Designing a minibinder against a Eubacteriales histidine phosphatase

The starting design was a 65-residue minibinder set against a histidine phosphatase family protein from Eubacteriales, or possibly one domain of it. Nothing was measured: every structure and outcome here is a computed prediction.

Target: MKIYLIRHGMTAGNREKRYVGCHTDEDLCEEGIAQIQSNEYPRVDRLYVSPLKRCITTAELIYPHMPMVTNVKLEEMDFGDFEYKNYHELNGNAAYQAWIDSGGRTAFPNGEGREQFSRRCVEGFWECLADCKDTDRVAFVVHGGTIMAIMEQYGEPKGEYYKWQIANGAYLSLEVMKSL

Starting design: MTKYNREAEVTIEDSKGEEFSFTIYLADDYGWKIEAELTEKQWAKVDVVLNHLSQDELEGAHVKI

Predicted starting complex, target first:
């Protein structure tokens, strides 16, 4: 299968440099809509989408005539206490500094740890692919963290989680076989 | 198609005073890419910086985190 992992367009929270997680259901800002409309995206046979508004709207803009299938396991990380905070609000926070110093490996207070998050993203990814054929071209319209979790596991060449970060409206591709 | 028409060198200093630098390629549509060989902890700091600074703020930036 040829897989395209598309990061949703820019939101107001992204523009304000906030951590926009699964507990913030904001939609695309005007710049985000324009960004998606000016980009080119591959043709696909199947469309899977995180159920959050920013991903639904992005998918509708890219693939306006395709049925989409949602999966809640594809949602962004639960950032817990850091949800919708920006750098100025987090500067001097000891838990945030510890998270930075760990290389993003410690759990967010009252949120998800990266291992737990990556596990559910990979589960959601394979649940969606269960109905696909190895010849299908498949789009996932999802979040930055979701893409990093999937690409850390299956991306080529092999790379660490944060190496796979991409801009809003960008995408990465990979090939996967369900094989016997 | 994203056109990268600017580039910037960014320096990040960690809490121990150790530094690393990378080149980021920038586009007018908020697109970016980085082609660098970095450690896992360095990549995590890049994520933090890109979540804190606008593209204009990245040009010649020296960021302590």
């Amino acid at each position: 299968m040829k897989i395209y992992l598309i990061r949703h367009g820019m939101t107001a929270g992204n523009r304000e440099k906030r951590y926009v997680g699964c507990h913030t259901d904001e939609d695309l800002c005007e710049e985000g809509i324009a960004q998606i409309q000016s980009n080119e995206y591959p043709r696909v046979d199947r469309l899977y989408v995180s159920p959050l508004k920013r991903c639904i709207t992005t998918a509708e803009l890219i693939y306006p005539h395709m049925p989409m299938v949602t999966n809640v396991k594809l949602e962004e990380m639960d950032f817990g206490d850091f949800e919708y905070k920006n750098y100025h609000e987090l500067n001097g926070n000891a838990a945030y500094q510890a998270w930075i110093d760990s290389g993003g490996r410690t759990a967010f207070p009252n949120g998800e740890g990266r291992e737990q998050f990556s596990r559910r993203c990979v589960e959601g990814f394979w649940e969606c692919l269960a109905d696909c054929k190895d010849t299908d071209r498949v789009a996932f319209v999802v979040h930055g963290g979701t893409i990093m979790a999937i690409m850390e596991q299956y991306g080529e060449p092999k790379g660490e989680y944060y190496k796979w970060q991409i801009a809003n409206g960008a995408y990465l591709s990979l090939e996967v076989m369900k094989s016997l | 198609m994203t056109k990268y028409n600017r580039e910037a060198e960014v320096t990040i200093e960690d809490s121990k005073g150790e530094e690393f630098s990378f080149t980021i390629y920038l586009a007018d549509d908020y697109g970016w890419k980085i082609e660098a060989e970095l450690t896992e902890k360095q990549w995590a700091k890049v994520d933090v910086v890109l979540n804190h600074l606008s593209q204009d703020e990245l040009e010649g930036a020296h960021v302590k985190i």

The binder lay against the target mainly through its first helix. There Glu40 formed salt bridges with target Arg105 and Arg114, while Trp43, Ala44 and Asp47 gathered around target Tyr162. Further along, Val48 rested on target Trp99 and Ile100, and His52 on target Tyr87 and Tyr96. The binder's third strand placed Tyr30 on target Met10 and Trp32 across target Gln165, Ile166 and Ala167. Backbone hydrogen bonds linked binder Asp29 to target Gln35, and binder Leu50 and Leu53 to target Lys17.

Each trial applied one or more swaps to the template, the best design up to that point, and was judged against it.

Trial 1. Val48Asn was predicted to be very detrimental to binding. The binder's valine had packed against target Trp99 and Ile100. Asparagine kept the Ile100 contact and hydrogen-bonded to target Tyr96, but let go of Trp99. Burying a polar amide against this greasy patch probably cost more than the new bond repaid, and the valine stayed.

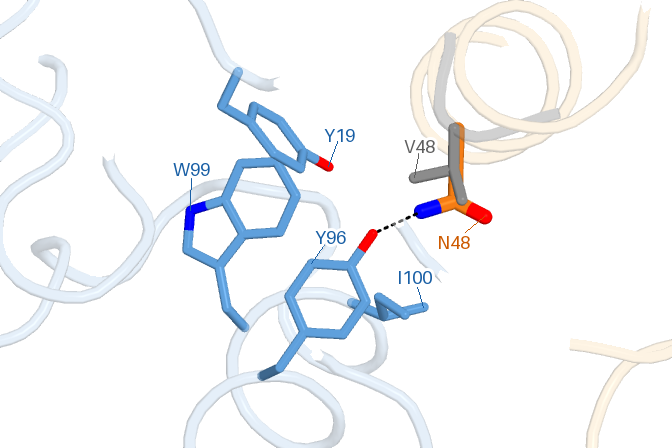
Val48Asn beside target Tyr19, Tyr96, Trp99 and Ile100, with the old side chain gray, the new one orange and target residues blue. These views use one predicted model apiece and draw its polar contacts as dashes; the discussion ignores those that don't recur across predictions.

Trial 2. With Trp32Tyr/Trp43Met/Asp47His, predicted binding deteriorated. Binder Tyr32 covered the same target residues as tryptophan had, and His47 added a hydrogen bond to target Gln165, but Met43 no longer reached target Lys163. Binder Asp29 also lost its bond to target Gln35, and His52 its packing on target Tyr96. Giving up the broad ring at 43 may have mattered, though the three swaps could not be separated. None was kept.

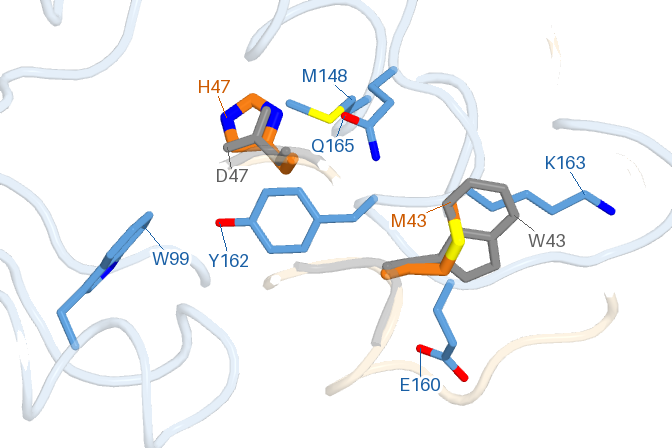
Trp43Met and Asp47His with target Trp99, Tyr162, Lys163 and Gln165.

Trial 3. For Trp32Leu/Val48Ile, binding was expected to fall steeply. The variant could not be placed reliably on the target, so there were no new contacts to read. Leucine removed the flat ring that had covered target Gln165 to Ala167, and isoleucine added bulk where valine had met target Trp99 and Ile100. Either could have been responsible, and both were dropped.

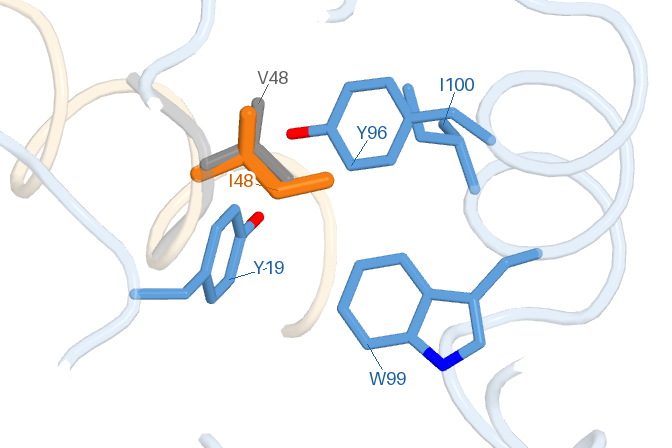
Val48Ile near target Tyr19, Tyr96, Trp99 and Ile100.

Trial 4. Tyr30Glu/Glu40Lys was predicted to bind more loosely than the template. Binder Glu30 only grazed target Met10, where tyrosine had packed. Lys40 still lay against target Glu160, but put a positive charge beside target Arg105 and Arg114 in place of two salt bridges. Both lost packing and repulsion were plausible causes, and the template stood.

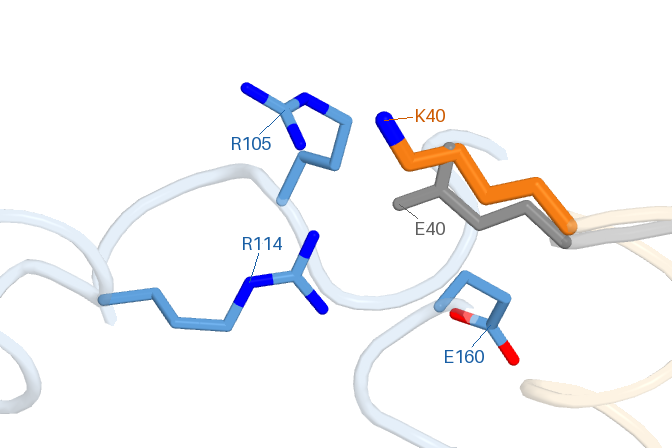
Glu40Lys with target Arg105, Arg114 and Glu160.

Trial 5. Val46Thr/His52Ser was expected to be roughly neutral for binding. The hydroxyl of binder Thr46 made a hydrogen bond to target Gln165, which valine had scarcely reached. Ser52 stayed on target Tyr87 but gave up Tyr96. Binder Lys41, Lys45 and Val48 picked up contacts, while Leu53 lost its bond to target Lys17. Gains and losses apparently cancelled, and neither swap was adopted.

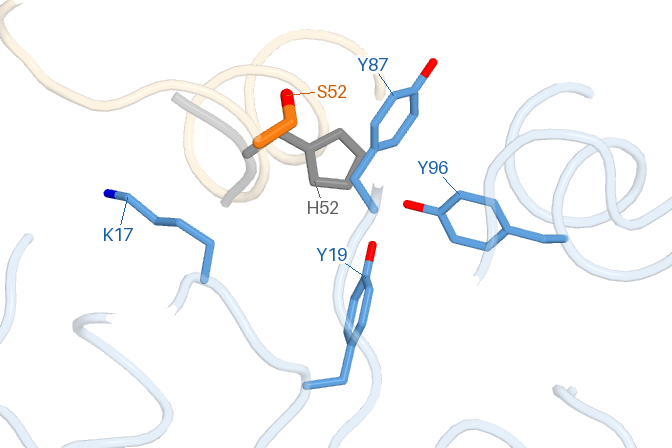
His52Ser among target Lys17, Tyr19, Tyr87 and Tyr96.

Trial 6. With Trp32Phe/His52Arg, modelled binding improved. Binder Phe32 preserved the aromatic packing on target Gln165, Ile166 and Ala167. Arg52 lay against target Tyr87 and, like serine before it, did without Tyr96, suggesting that histidine's bond there was dispensable. Binder Tyr30 gained a hydrogen bond to target Glu31. That may have helped, but neither swap could be credited alone. Both entered the template.

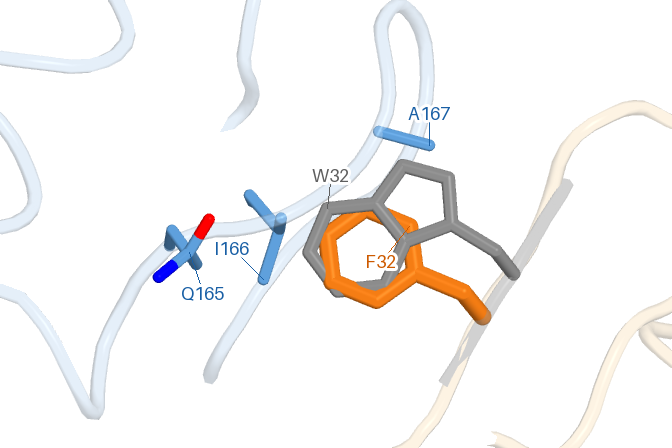
Trp32Phe against target Gln165, Ile166 and Ala167.

Trial 7. For Asp47Leu/Arg52Met/Leu53Phe, the expectation was that binding would fall. Binder Leu47 packed on target Gln165 as well as Tyr162, and Met52 stayed on target Tyr87. Position 53, however, lost its backbone hydrogen bond to target Lys17, and binder Ile65 came off target Ile100. New packing by binder Lys41, Lys45 and Val48 apparently did not compensate. These more hydrophobic side chains were not carried forward.

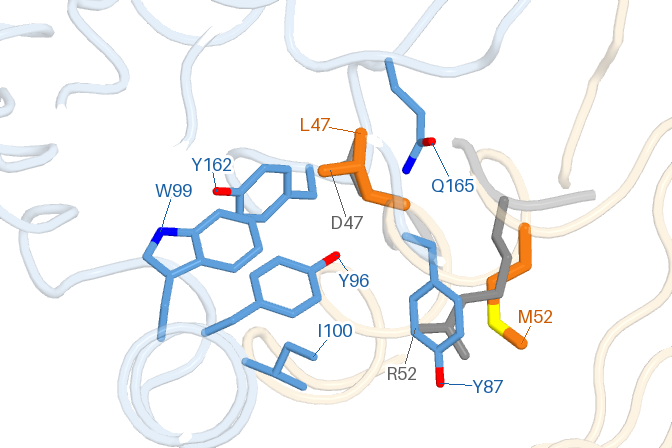
Asp47Leu and Arg52Met with target Tyr87, Tyr96, Tyr162 and Gln165.

Trial 8. Trp43Phe/Asp47Glu/Leu53Lys was flagged by the prediction as far looser than the template, and no dependable binding arrangement emerged. The swaps shrank the ring lying on target Glu160, Tyr162 and Lys163, lengthened the acid beside Tyr162, and introduced a positive charge near target Lys17. Any of these might have unsettled the helix, and all were discarded.

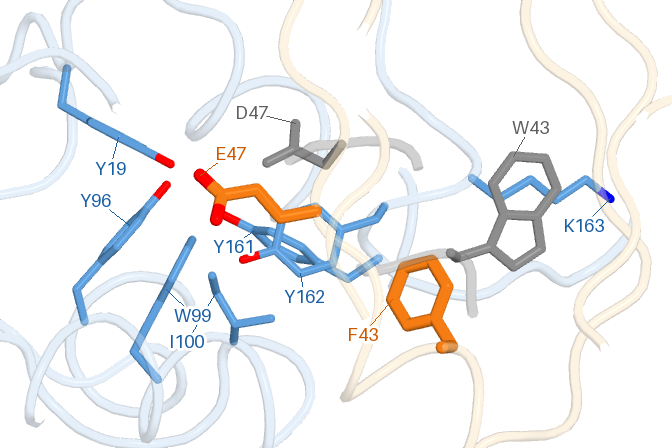
Trp43Phe and Asp47Glu, laid onto the template's pose, near target Trp99, Tyr161, Tyr162 and Lys163.

Trial 9. Phe32Ile was predicted to be highly detrimental to binding. Isoleucine held no stable contact with the target, where phenylalanine had spanned Gln165 to Ala167. The loss spread: binder Asp29 released target Gln35, Tyr30 left target Met10, and Leu50 traded its bond to target Lys17 for packing on Gln165. This single swap suggested that hydrophobicity alone was insufficient and that the strand needed a broad aromatic face. Phenylalanine remained.

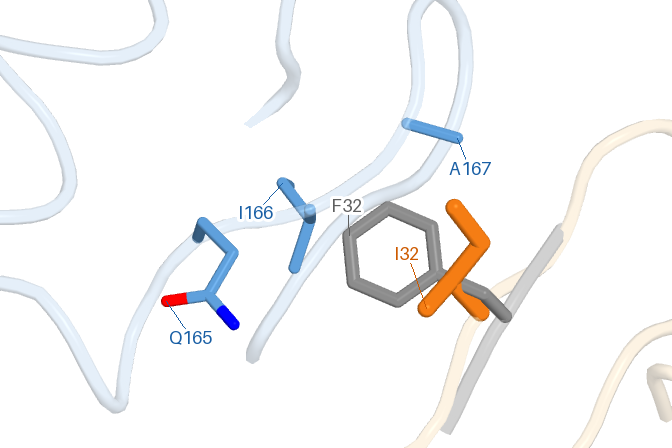
Phe32Ile beside target Gln165, Ile166 and Ala167.

Trial 10. With Tyr30Met/Leu50Thr/Asn51Trp, predicted binding deteriorated sharply, and the binder's position became too uncertain to interpret. Methionine removed the ring that had packed on target Met10 and the hydroxyl available to target Glu31. The other swaps put a β-branched residue and a very bulky one into the helix near target Lys17. The cause could not be assigned, and the template was unchanged.

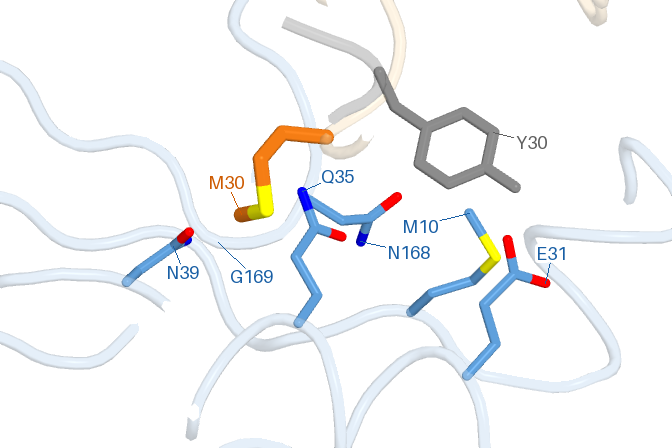
Tyr30Met, laid onto the template's pose, near target Met10, Glu31, Gln35 and Asn39.

Trial 11. For Glu40Asp/Leu50Phe, binding was expected to drop a long way. The shorter acid at binder position 40 kept the salt bridge to target Arg105 but lost Arg114, and remained near the like charge of target Glu160. Phe50 retained the backbone bond to target Lys17 and added packing on Gln165. These modest changes did not fully explain so large a decline. Neither swap was retained.

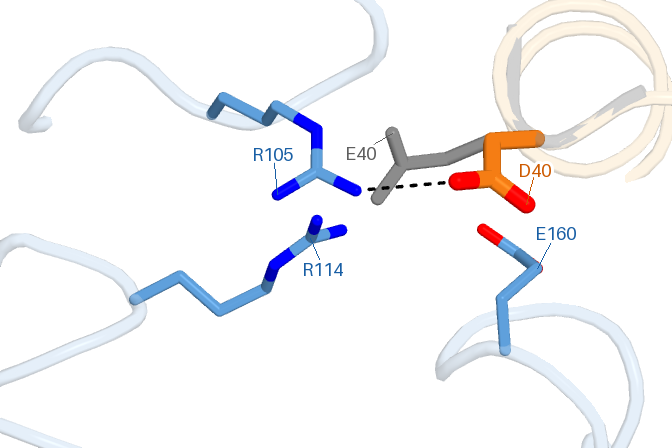
Glu40Asp with target Arg105, Arg114 and Glu160.

Trial 12. Leu53Ala was modelled as a looser binder than the template. Alanine kept the backbone hydrogen bond to target Lys17, but binder Leu50 lost its own bond to that residue. The leucine at 53 may therefore have worked indirectly, holding the end of the helix and the following loop in shape. It was left in place.

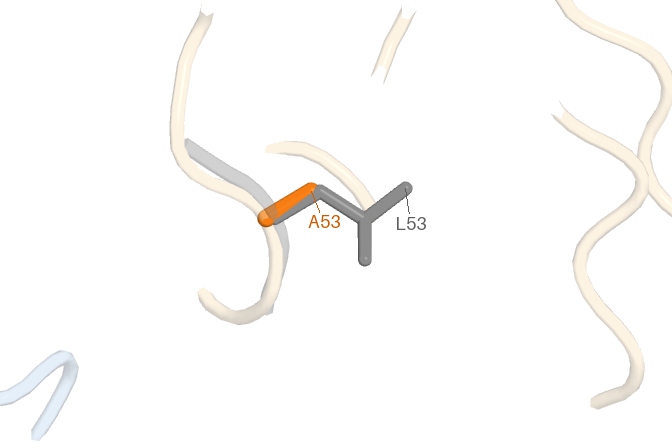
Leu53Ala, with no target residue close enough to be drawn.

Trial 13. Phe32Gln/Trp43Tyr was predicted to be severely detrimental to binding, with no trustworthy placement on the target. Glutamine took away the ring over target Gln165 to Ala167, and tyrosine offered less surface to target Tyr162 and Lys163 than tryptophan had. Trial 9 made position 32 a reasonable suspect, without clearing position 43. Both swaps were set aside.

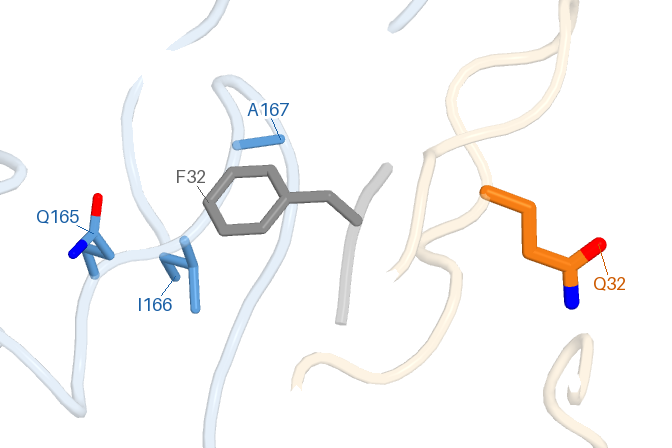
Phe32Gln, laid onto the template's pose, beside target Gln165, Ile166 and Ala167.

Trial 14. With Asp29Asn, computed binding improved. This binder loop residue kept its backbone hydrogen bond to target Gln35 and gained a bond to target Asn39. Asparagine is about the size of aspartate but is uncharged and can donate as well as accept hydrogen bonds, which probably suited this polar edge. The swap joined the template.

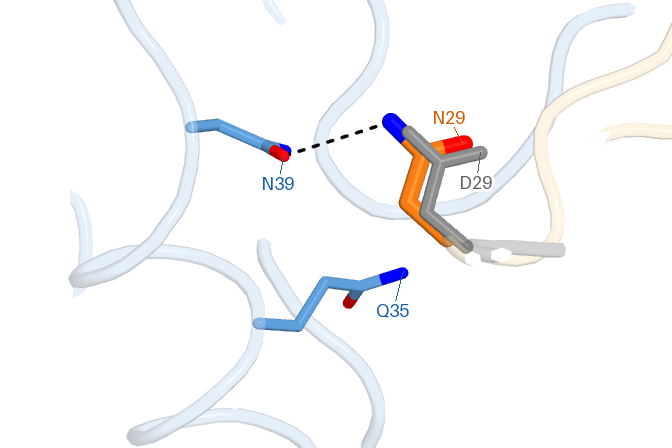
Asp29Asn with target Gln35 and Asn39.

Trial 15. For Asp47Met, binding was expected to fall heavily. Methionine packed on target Gln165 in addition to Tyr162, but the whole binder shifted. Its Val48 and Val49 found new hydrophobic contacts, while Asn29 lost its bonds to target Gln35 and Asn39, and Ser15 its bond to target Asp101. The longer side chain seemed to lever the binder out of register. Aspartate stayed, consistent with the predicted losses in the trials containing histidine, leucine or glutamate here.

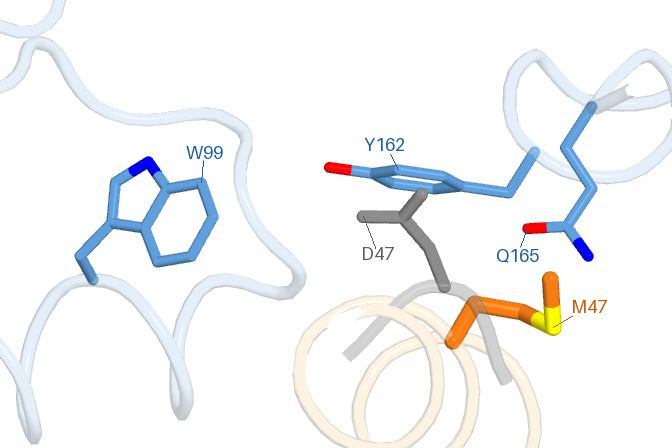
Asp47Met beside target Trp99, Tyr162 and Gln165.

Trial 16. Phe32Trp/Ala44Phe/Ser54Asp was predicted to bind more tightly than the template. Binder Ala44 had touched only target Gly103 and Tyr162, whereas phenylalanine also reached Trp99, Ile100 and Gly104. Trp32 covered the usual target stretch, and Asp54 merely brushed target Arg15 and Lys17. New hydrogen bonds joined binder Thr2, Asn29 and Trp43 to target Asn39, Ser38 and Gln165 respectively, though Tyr30 lost its bond to target Glu31. Filling the space at 44 was the most appealing explanation, but that swap was never tested alone. All three were carried forward.

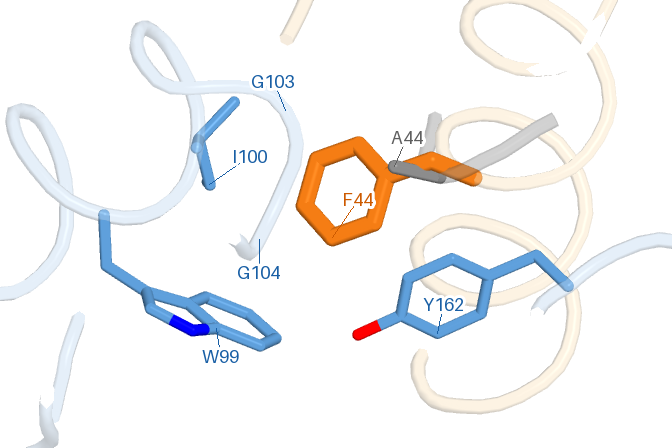
Ala44Phe among target Trp99, Ile100, Gly103, Gly104 and Tyr162.

Trial 17. Asn29Arg/Tyr30Phe/Glu40Asp was expected to be detrimental to binding. Binder Arg29 formed a salt bridge with target Glu31 but abandoned the hydrogen bonds to target Gln35, Ser38 and Asn39, and binder Thr2 also released Asn39. Phe30 kept tyrosine's packing and added target Gln35. Asp40 sat against target Glu160 just as glutamate had, neither making salt bridges in this setting. The dismantled polar network seemed the likeliest cause, and the template was retained.

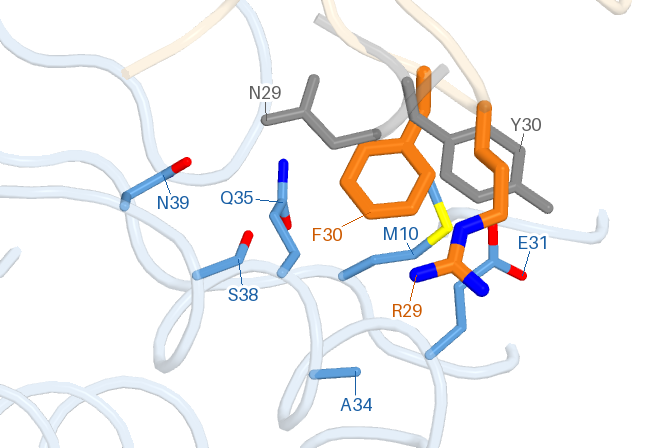
Asn29Arg and Tyr30Phe with target Met10, Glu31, Gln35, Ser38 and Asn39.

Trial 18. With Gly31Gln/Asp54Gly, predicted binding persisted essentially unchanged. Binder Gln31 hydrogen-bonded to the backbone of target Asn168, while Thr2 lost its bond to target Asn39. Gly54, like aspartate, hardly touched the target, suggesting that this position contributed little. Neither swap was taken up.

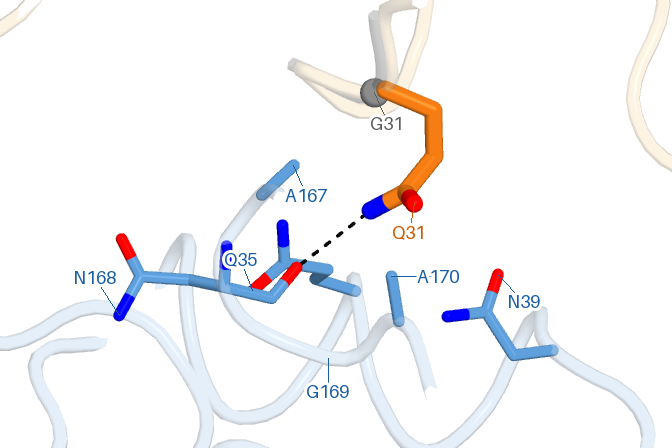
Gly31Gln near target Gln35, Asn39, Ala167 and Asn168.

The best design overall came from trial 16. It differed from the start by Asp29Asn/Ala44Phe/His52Arg/Ser54Asp, position 32 having returned to tryptophan. It was predicted to bind far better than the starting design, with a confidently modelled interface.

Final design: MTKYNREAEVTIEDSKGEEFSFTIYLADNYGWKIEAELTEKQWFKVDVVLNRLDQDELEGAHVKI

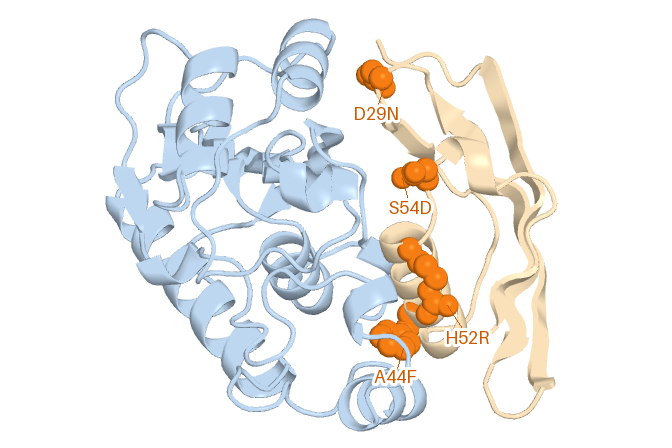
The final complex, with the target pale blue, the binder pale orange and the side chains that differ from the start as orange spheres.

For this target, the predictions favored an interface built on aromatic side chains. Binder position 32 did best with tryptophan or phenylalanine across target Gln165 to Ala167. The best design also had Tyr30 on target Met10, Trp43 on target Tyr162 and Lys163, and Phe44 reaching target Trp99 and Ile100, although the evidence for these came only from combined swaps.

Around those rings, the predictions favored a small neutral amide at binder position 29 for target Gln35, Ser38 and Asn39, and a short aspartate at 47 beside target Tyr162. They preferred valine at 48 and leucine at 53, perhaps for fit and support of the helix, with the nearby backbone bonded to target Lys17. Glutamate remained the preferred residue at 40, even though its salt bridges were absent from the final model. Positions 52 and 54 looked more tolerant.

The changes to avoid, by these predictions, were a non-aromatic residue at binder position 32, a longer side chain at 47, a polar amide at 48 and trimming 53 to alanine. An extra local contact was seldom favored when it came at the expense of contacts elsewhere on the target.